The target is phosphopantetheine adenylyltransferase from Actinomycetes.

Target sequence: MNGLPSRLDARLLAFPIMRALFPGSFDPVTQGHQDVLRRAALLFDEVVVCVMFNSNKVGRLPIAERLDRLRAAATDLGNVTVDSHTGGLLVDYCRRAGIDVVVRGVRGVRDLDHEMPMARMNHELAGVETFFIASDPALAHISSTLVTTMSQQDRVSNDDLRGLLPAGGGGSKGS

Starting minibinder sequence: SVEELLEQIKEIFREANLPKELEEEFVRMIENIGADDDIPEEDKEDFLKQFKLGAEELKKQRNQ

In silico complex, binder last:
């Protein structure tokens, strides 16, 4: 046993640092998204949660607010970075940001019908691997639309959005 | 529409001489997404756009 190289033993125990991407519109981020993000942060060395958006489409929330909510959702996760990517292919972002694996939440078998082909395409394009996290069944019904509807019923409405404006900006331009 | 996207995908594959097996996989996936009433329309559009962009990039890679 003393004749075995210590480098061989270290190679058997060593794992590469894995940088994962959790992409989505996050419009807004949901409790289901947060659950997947937390679990990804436990599995990978680094996680980038990235708002993917199309500048030609009107979403529910401005990109800056989506990012702020993601930062709040990730406050207690020391290995999470929040970013955004407009247009183009997901794999282009993966190349630029050094992403080894894409993480997706799967709520049920029907999600796999489109997530699996997406994963295969991304692997063919750039060798990117996709890890699927089985969503918590108790959270599977939560969508960005549901969160928006409930927030309008349960919260003081647009005043929270106005708190993101510059000082003195409360006089709103043109409206 | 789903039908318009299917025609675009088939044309991209023909122009780039991409594998027929991969084309059939993309066509099946687009049809499945279009038919799934449990997927919000917003999410359908995002998925379908990514498939179109991916097909265009595979064509570009074949030309290099």
């Amino acid at each position: 046993m003393n004749g075995l190289p210590s480098r061989l033993d270290a190679r058997l125990l060593a794992f590469p640092i894995m940088r994962a991407l959790f992409p989505g519109s996050f419009d807004p981020v949901t409790q289901g998204h947060q659950d997947v993000l937390r679990r990804a942060a436990l599995l990978f060395d680094e996680v980038v949660v990235c708002v993917m958006f199309n500048s030609n489409k009107v979403g529910r929330l401005p990109i800056a607010e989506r990012l702020d909510r993601l930062r709040a959702a990730a406050t207690d996760l020391g290995n999470v970075t929040v970013d955004s990517h407009t247009g183009g292919l997901l794999v282009d972002y993966c190349r630029r940001a050094g992403i080894d694996v894409v993480v997706r939440g799967v709520r049920g078998v029907r999600d796999l019908d489109h997530e699996m082909p997406m994963a295969r395409m991304n692997h063919e394009l750039a060798g990117v691997e996709t890890f699927f996290i089985a969503s918590d069944p108790a959270l599977a019904h939560i969508s960005s639309t549901l969160v928006t509807t409930m927030s309008q019923q349960d919260r003081v409405s647009n005043d929270d959005l106005r708190g993101l404006l510059p000082a003195g900006g409360g006089g709103s331009k043109g409206s | 529409s789903v039908e318009e996207l299917l025609e675009q995908i088939k044309e991209i594959f023909r122009e780039a001489n991409l594998p027929k097996e991969l084309e059939e996989e993309f066509v099946r996936m687009i049809e499945n997404i279009g038919a799934d009433d449990d997927i919000p329309e917003e999410d359908k559009e995002d998925f379908l756009k990514q498939f179109k962009l991916g097909a265009e990039e595979l064509k570009k890679q074949r030309n290099q």

All structures and binding effects described here are computed, not measured.

## Variant 1: L58G

Once L58G is introduced, the design is predicted to become a weaker binder. Leu58, in the binder's third helix, rests against the target's Glu124 and Leu125, and with glycine in its place the complex cannot be modelled reliably. Glycine has no side chain to cover this surface and also tends to destabilize helices, so either effect could be responsible. The starting design remains the running best.

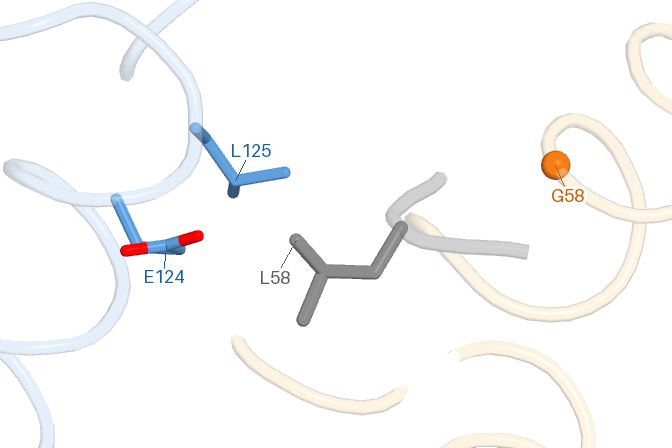
L58G overlaid on the earlier design's pose beside target Glu124 and Leu125, with the old side chain in gray, the new residue in orange and target residues in blue. The close-ups each come from a single predicted structure, whose polar contacts are dashed; the discussion ignores those that don't recur across predictions.

## Variant 2: F47L

Once F47L is made, the predicted interaction with the target stays about as in the running best. Phe47, in the third helix, lies against the target's His114, Glu115 and Met118, whereas the smaller leucine reaches only Met118. Elsewhere, binder Ile33 loses touch with His114 and binder Leu22 meets target Glu124. A hydrophobic contact with Met118 may be all that this position needs. Phe47 is kept.

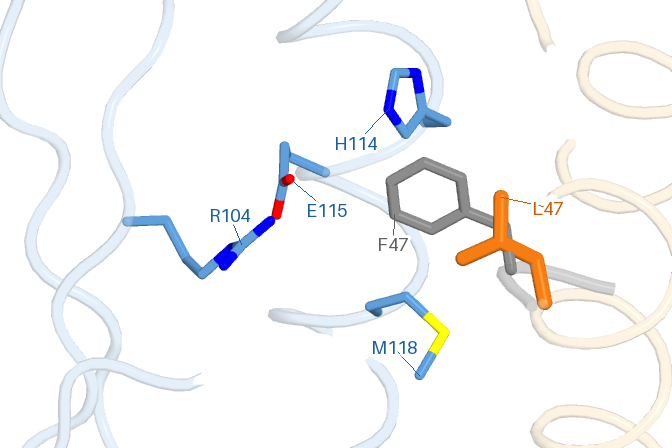
F47L with target Arg104, His114, Glu115 and Met118.

## Variant 3: Q61I

In essence, Q61I leaves predicted binding as it was. Gln61, near the end of the third helix, forms a hydrogen bond to the backbone of target Leu125. Isoleucine cannot make this bond and only grazes Leu125. Binder Asp38 also gains contact with target Arg110, while binder Phe26 loses its contact with Met121. The hydrogen bond appears dispensable, but the substitution offers no advantage and is dropped.

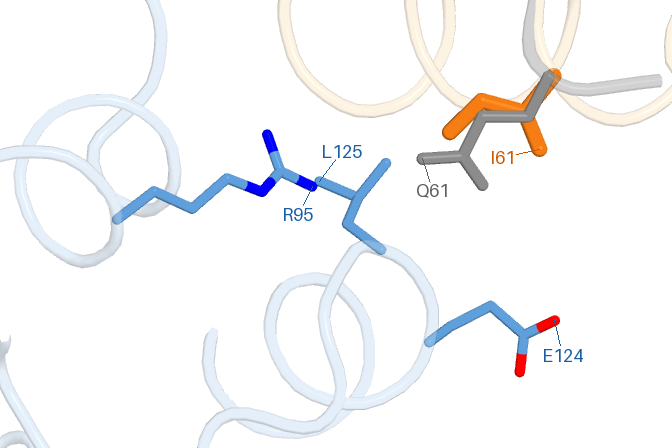
Q61I with target Arg95, Glu124 and Leu125.

## Variant 4: E25L

With E25L introduced, the design is expected to bind more weakly. Glu25, in the second helix, forms a salt bridge with target Arg120. Leucine removes the negative charge, and no dependable binding arrangement emerges. A plausible reading is that an acidic side chain suits the neighborhood of this arginine better than a nonpolar one. Glu25 stays.

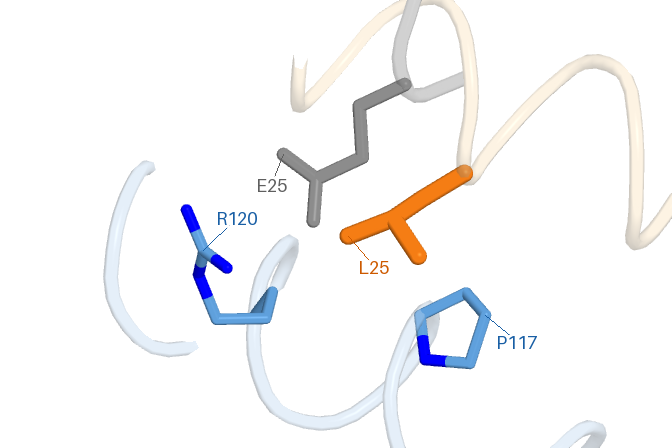
E25L with target Pro117 and Arg120.

## Variant 5: M29Q

Once M29Q is made, the modelled interaction is undermined. Met29, in the second helix, sits against the nonpolar ring of target Pro117. Glutamine is similar in length but ends in a polar amide, and the variant's placement on the target is uncertain. The amide probably pays a price for leaving water that a proline ring cannot repay with hydrogen bonds. Met29 is retained.

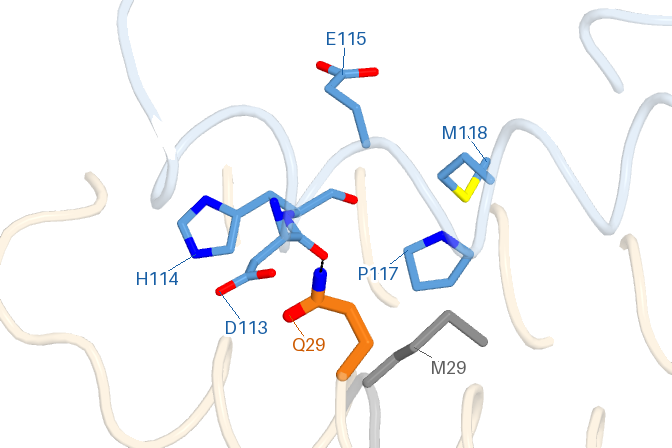
M29Q with target Asp113, His114, Glu115, Pro117 and Met118.

## Variant 6: E25R

The effect of E25R is to reduce predicted binding sharply. The salt bridge between binder Glu25 and target Arg120 is no longer possible, and the complex has no well-defined model. Removing the charge with leucine is unfavorable, and reversing it is more so, as would be expected if the new arginine repels Arg120. The substitution is discarded.

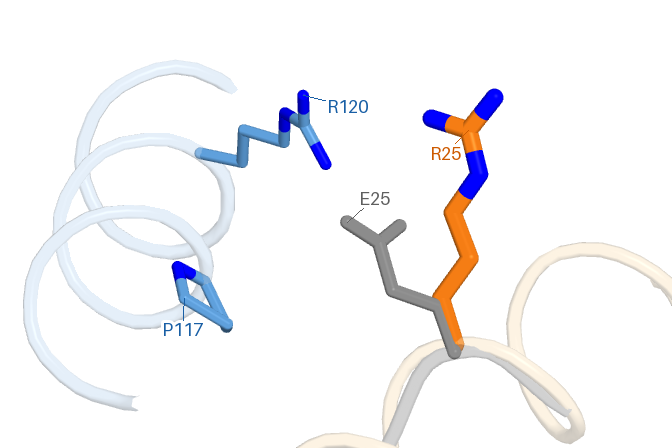
E25R overlaid on the earlier design's pose, with target Pro117 and Arg120.

## Variant 7: D36R

Once D36R is introduced, the design becomes a much tighter binder by prediction. Asp36, in the loop between the second and third helices, touches target Arg110 and forms a salt bridge with it. Arginine still lies against Arg110, but now hydrogen-bonds to its backbone and pairs with target Asp111. Binder Asp38 gains a salt bridge with target Arg107.

There are costs: Arg36 is near the positive charges of Arg107 and Arg110, Asp38 is near the negative Asp111, and binder Asp46 loses its salt bridge with target Lys57. The longer side chain's new polar contacts seem to outweigh these, which shows why a charge should be judged against the whole neighboring surface. This variant becomes the running best.

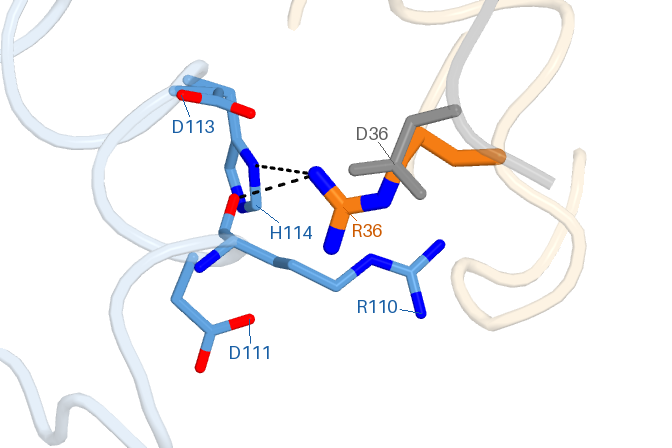
D36R with target Arg110, Asp111, Asp113 and His114.

## Variant 8: E31D

When E31D is added, the computed interaction is greatly strengthened. Position 31 is in the second helix, and neither glutamate nor the shorter aspartate makes a lasting contact with the target. The differences lie elsewhere. Binder Phe13 now meets target Met121, and binder Leu22 and Phe26 settle against Arg120. Meanwhile, binder Glu25 loses contact with Pro117 and Met29 with His114, and Arg36 is no longer close to Arg107.

The binder may be seated slightly differently, though the contacts do not reveal how this substitution would cause that. The design carrying D36R/E31D becomes the running best.

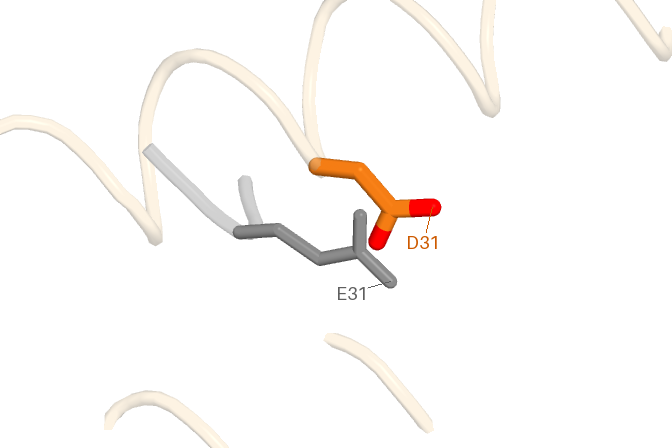
E31D, with no target residue near enough to be drawn.

## Variant 9: M29L

M29L essentially leaves predicted binding unchanged. In the running best, Met29 touches target Met116, Pro117 and Arg120. Leucine keeps Met116 and Pro117 but falls short of Arg120. Binder Leu22 also loses Arg120, while binder Ile33 gains Pro117. Together with the glutamine result, this suggests that nonpolar character matters more here than exact shape. Met29 is kept.

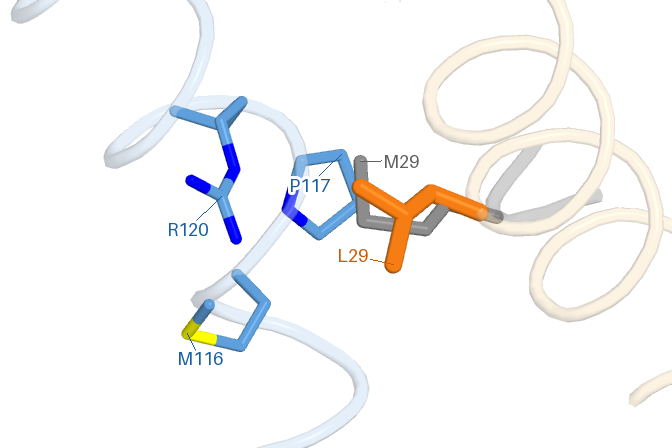
M29L with target Met116, Pro117 and Arg120.

## Variant 10: E57H

Once E57H is introduced, the design is predicted to bind neither more tightly nor more weakly. Glu57, in the third helix, lies against target Leu89 and Leu125 without forming a salt bridge. Histidine keeps only Leu89, while binder Leu53 gains contact with target Gly88 and Leu89. The negative charge seems unimportant, and the neighboring leucine may offset the lost contact. Glu57 stays.

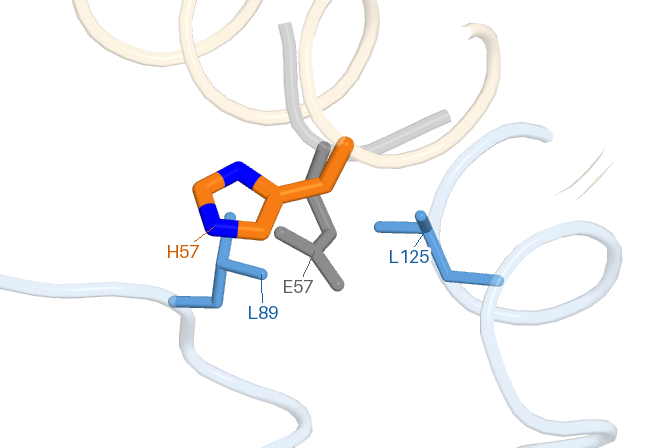
E57H with target Leu89 and Leu125.

## Variant 11: I39L

With I39L made, the modelled interaction is largely preserved. Ile39, in the loop before the third helix, rests against target His114. Leucine has the same size but branches differently, and it only brushes the histidine. A snug fit therefore seems unnecessary when the side chain remains hydrophobic. The running best is unchanged.

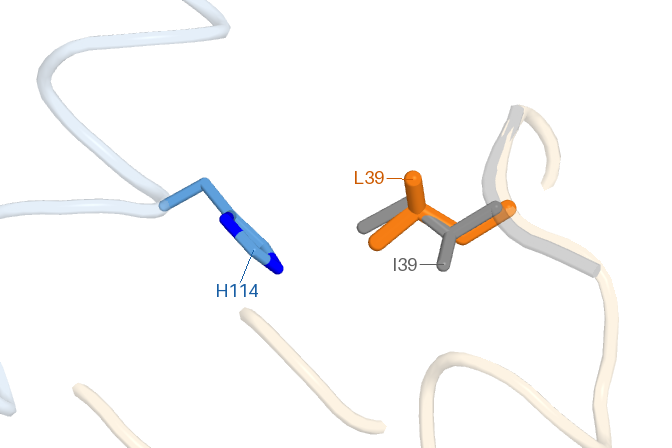
I39L with target His114.

## Variant 12: Q61M

Q61M makes little difference to expected binding. Binder Gln61 both touches target Leu125 and hydrogen-bonds to its backbone, and methionine keeps the touch while giving up the bond. As with isoleucine, losing the bond has no evident cost, perhaps because water competes well for hydrogen bonds near the exposed end of a helix. Gln61 is retained.

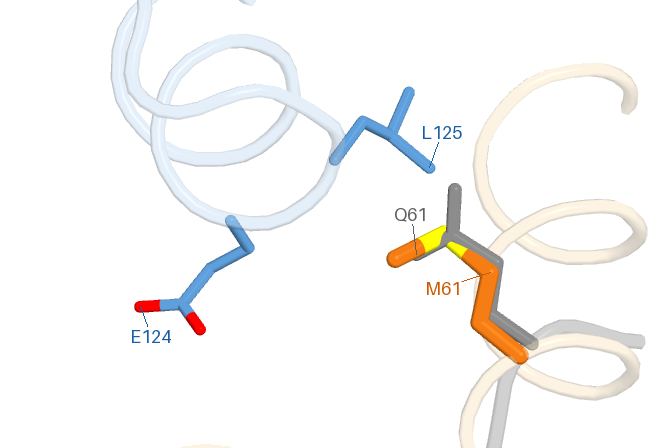
Q61M with target Glu124 and Leu125.

## Variant 13: F26H

Once F26H is introduced, the design is predicted to become a far weaker binder. Phe26, in the second helix, spreads across target Arg120, Met121 and Glu124. With histidine, the binder cannot be placed on the target with any certainty. The smaller, more polar ring is probably a poor cover for the methionine and the aliphatic stems of its charged neighbors. Phe26 stays.

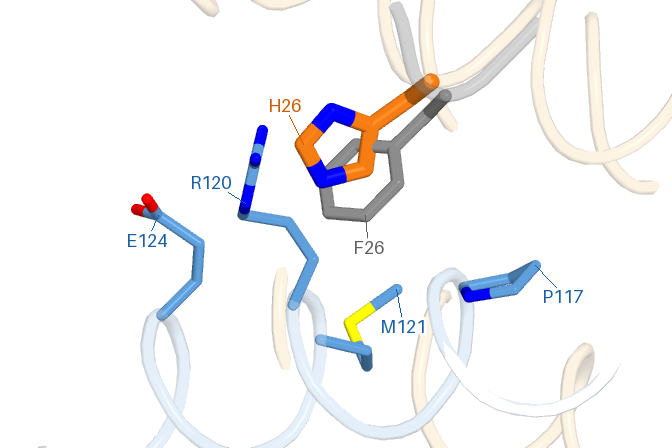
F26H overlaid on the earlier design's pose, with target Pro117, Arg120, Met121 and Glu124.

## Variant 14: F13Y

Once F13Y is made, the computed interaction is severely undermined. Phe13, in the first helix, touches target Met121, and tyrosine does the same, so the contacts do not explain the result. One possibility is that the added hydroxyl is crowded or buried without a hydrogen-bonding partner. The substitution is not carried forward.

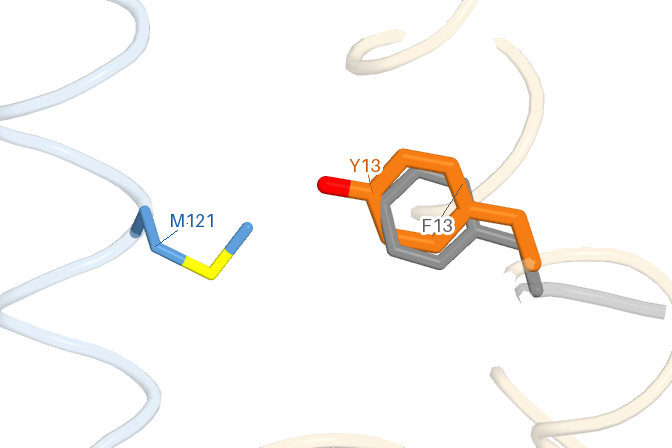
F13Y with target Met121.

## Variant 15: I39K

I39K cuts predicted binding substantially. Lysine lies against target His114 as isoleucine does, but binder Ile33 loses its contact with that histidine and binder Met29 loses Arg120. Since leucine is tolerated despite a looser fit, the positive charge is the likelier problem. It may sit poorly near this arginine-rich stretch of the target or unsettle the binder's own packing. Ile39 is kept.

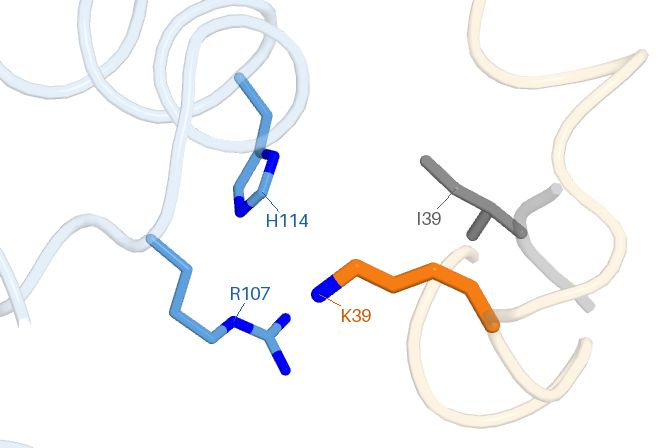
I39K with target Arg107 and His114.

## Variant 16: F51A

With F51A introduced, the design is expected to bind far more weakly. Phe51, in the third helix, covers target Pro117, Met118 and Met121, whereas alanine makes only a glancing contact with Met121. Other nonpolar contacts disappear too: binder Met29 with Met116, Phe47 with Pro117, and Leu58 with Met121.

Binder Glu25 gains contact with target Arg120 and Glu42 with Lys57, and Asp43 forms a salt bridge with Lys57. These peripheral gains apparently cannot compensate for a gap in the hydrophobic center. Phe51 stays.

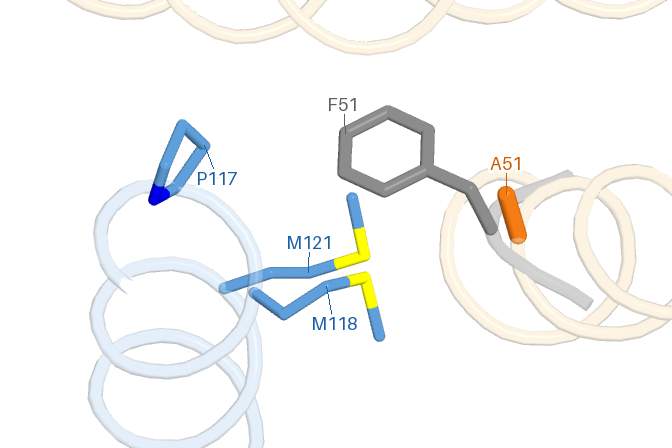
F51A with target Pro117, Met118 and Met121.

## Variant 17: F51H

Once F51H is made, the predicted interaction is greatly weakened. Histidine keeps the contacts of binder Phe51 with target Pro117 and Met118 but misses Met121, and binder Leu22 loses Arg120. Alanine and histidine together suggest that this position needs both bulk and hydrophobicity, and that a ring alone is not enough. The running best stands.

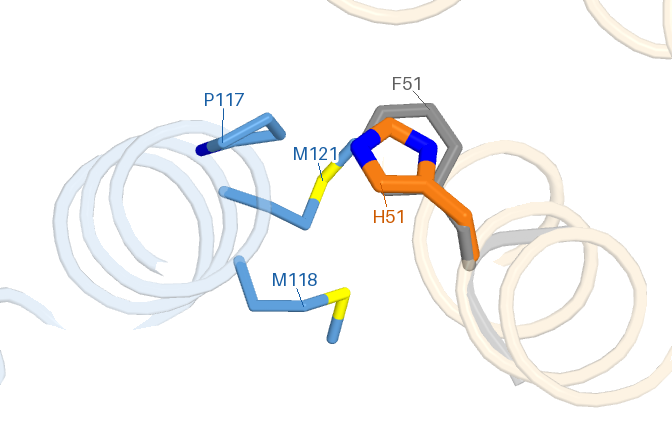
F51H with target Pro117, Met118 and Met121.

## Variant 18: M29R

The effect of M29R is a large drop in predicted binding. Binder Met29 lies against target Met116, Pro117 and Arg120, and the arginine variant yields no trustworthy complex. A positive charge here would face a nonpolar patch with another arginine beside it. This fits the pattern at position 29, where leucine is tolerated and polar glutamine is not. Met29 is retained.

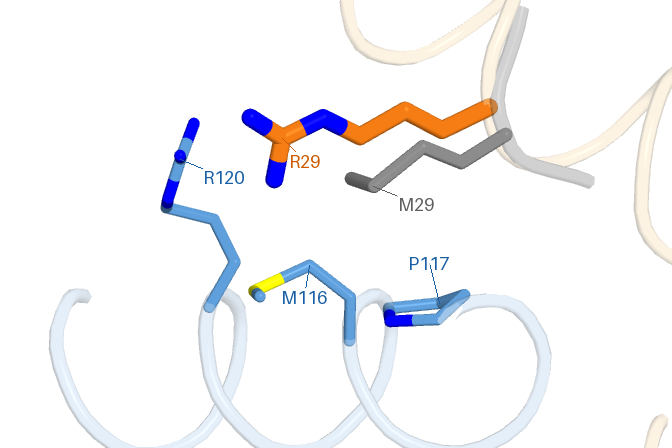
M29R overlaid on the earlier design's pose, with target Met116, Pro117 and Arg120.

## Variant 19: E42G

Once E42G is introduced, the design is predicted to be neither a tighter nor a weaker binder. Glu42, at the start of the third helix, only skims target Lys57 in the running best, and glycine makes no persistent contact. This side chain seems to contribute little, so removing it costs little. The substitution is not kept.

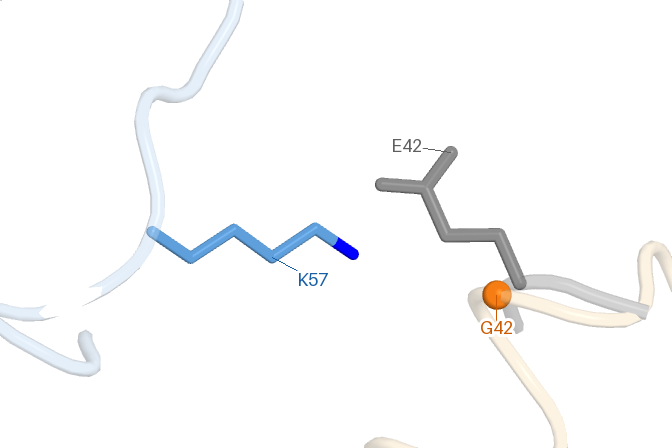
E42G with target Lys57.

## What the target favors

The best design overall carries E31D/D36R. It is predicted to bind far better than the starting design, and its interface is modelled with confidence.

Final sequence: SVEELLEQIKEIFREANLPKELEEEFVRMIDNIGARDDIPEEDKEDFLKQFKLGAEELKKQRNQ

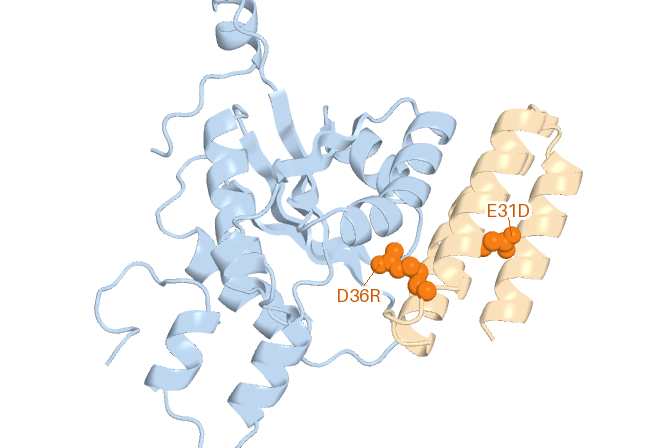
The final complex, with the target in pale blue, the binder in pale orange and the side chains substituted in E31D/D36R as orange spheres.

The predictions favor a hydrophobic center over the target's Met116, Pro117, Met118 and Met121. Phenylalanine is preferred at binder positions 13, 26 and 51, and methionine or leucine suits position 29. Position 47 accepts phenylalanine or leucine against Met118. On the flanks, isoleucine or leucine suits position 39 beside target His114, and Leu58 is worth keeping against Met121, Glu124 and Leu125.

Around this center, the predictions favor arginine at binder position 36, where it hydrogen-bonds to the backbone of target Arg110. In the final model, binder Asp37 and Asp38 supply the salt bridges to Arg110, and Asp46 pairs with target Lys57. Aspartate is favored at position 31, although its effect appears indirect. Glutamate is the preferred residue at position 25, near target Arg120, based on variants of the starting design; its salt bridge is absent from the final model. Positions 42, 57 and 61 tolerate the substitutions tried.

The predictions disfavor polar groups in the hydrophobic center, even a single hydroxyl at position 13, as well as the loss of bulk at positions 51 and 58 and positive charges at positions 25, 29 and 39.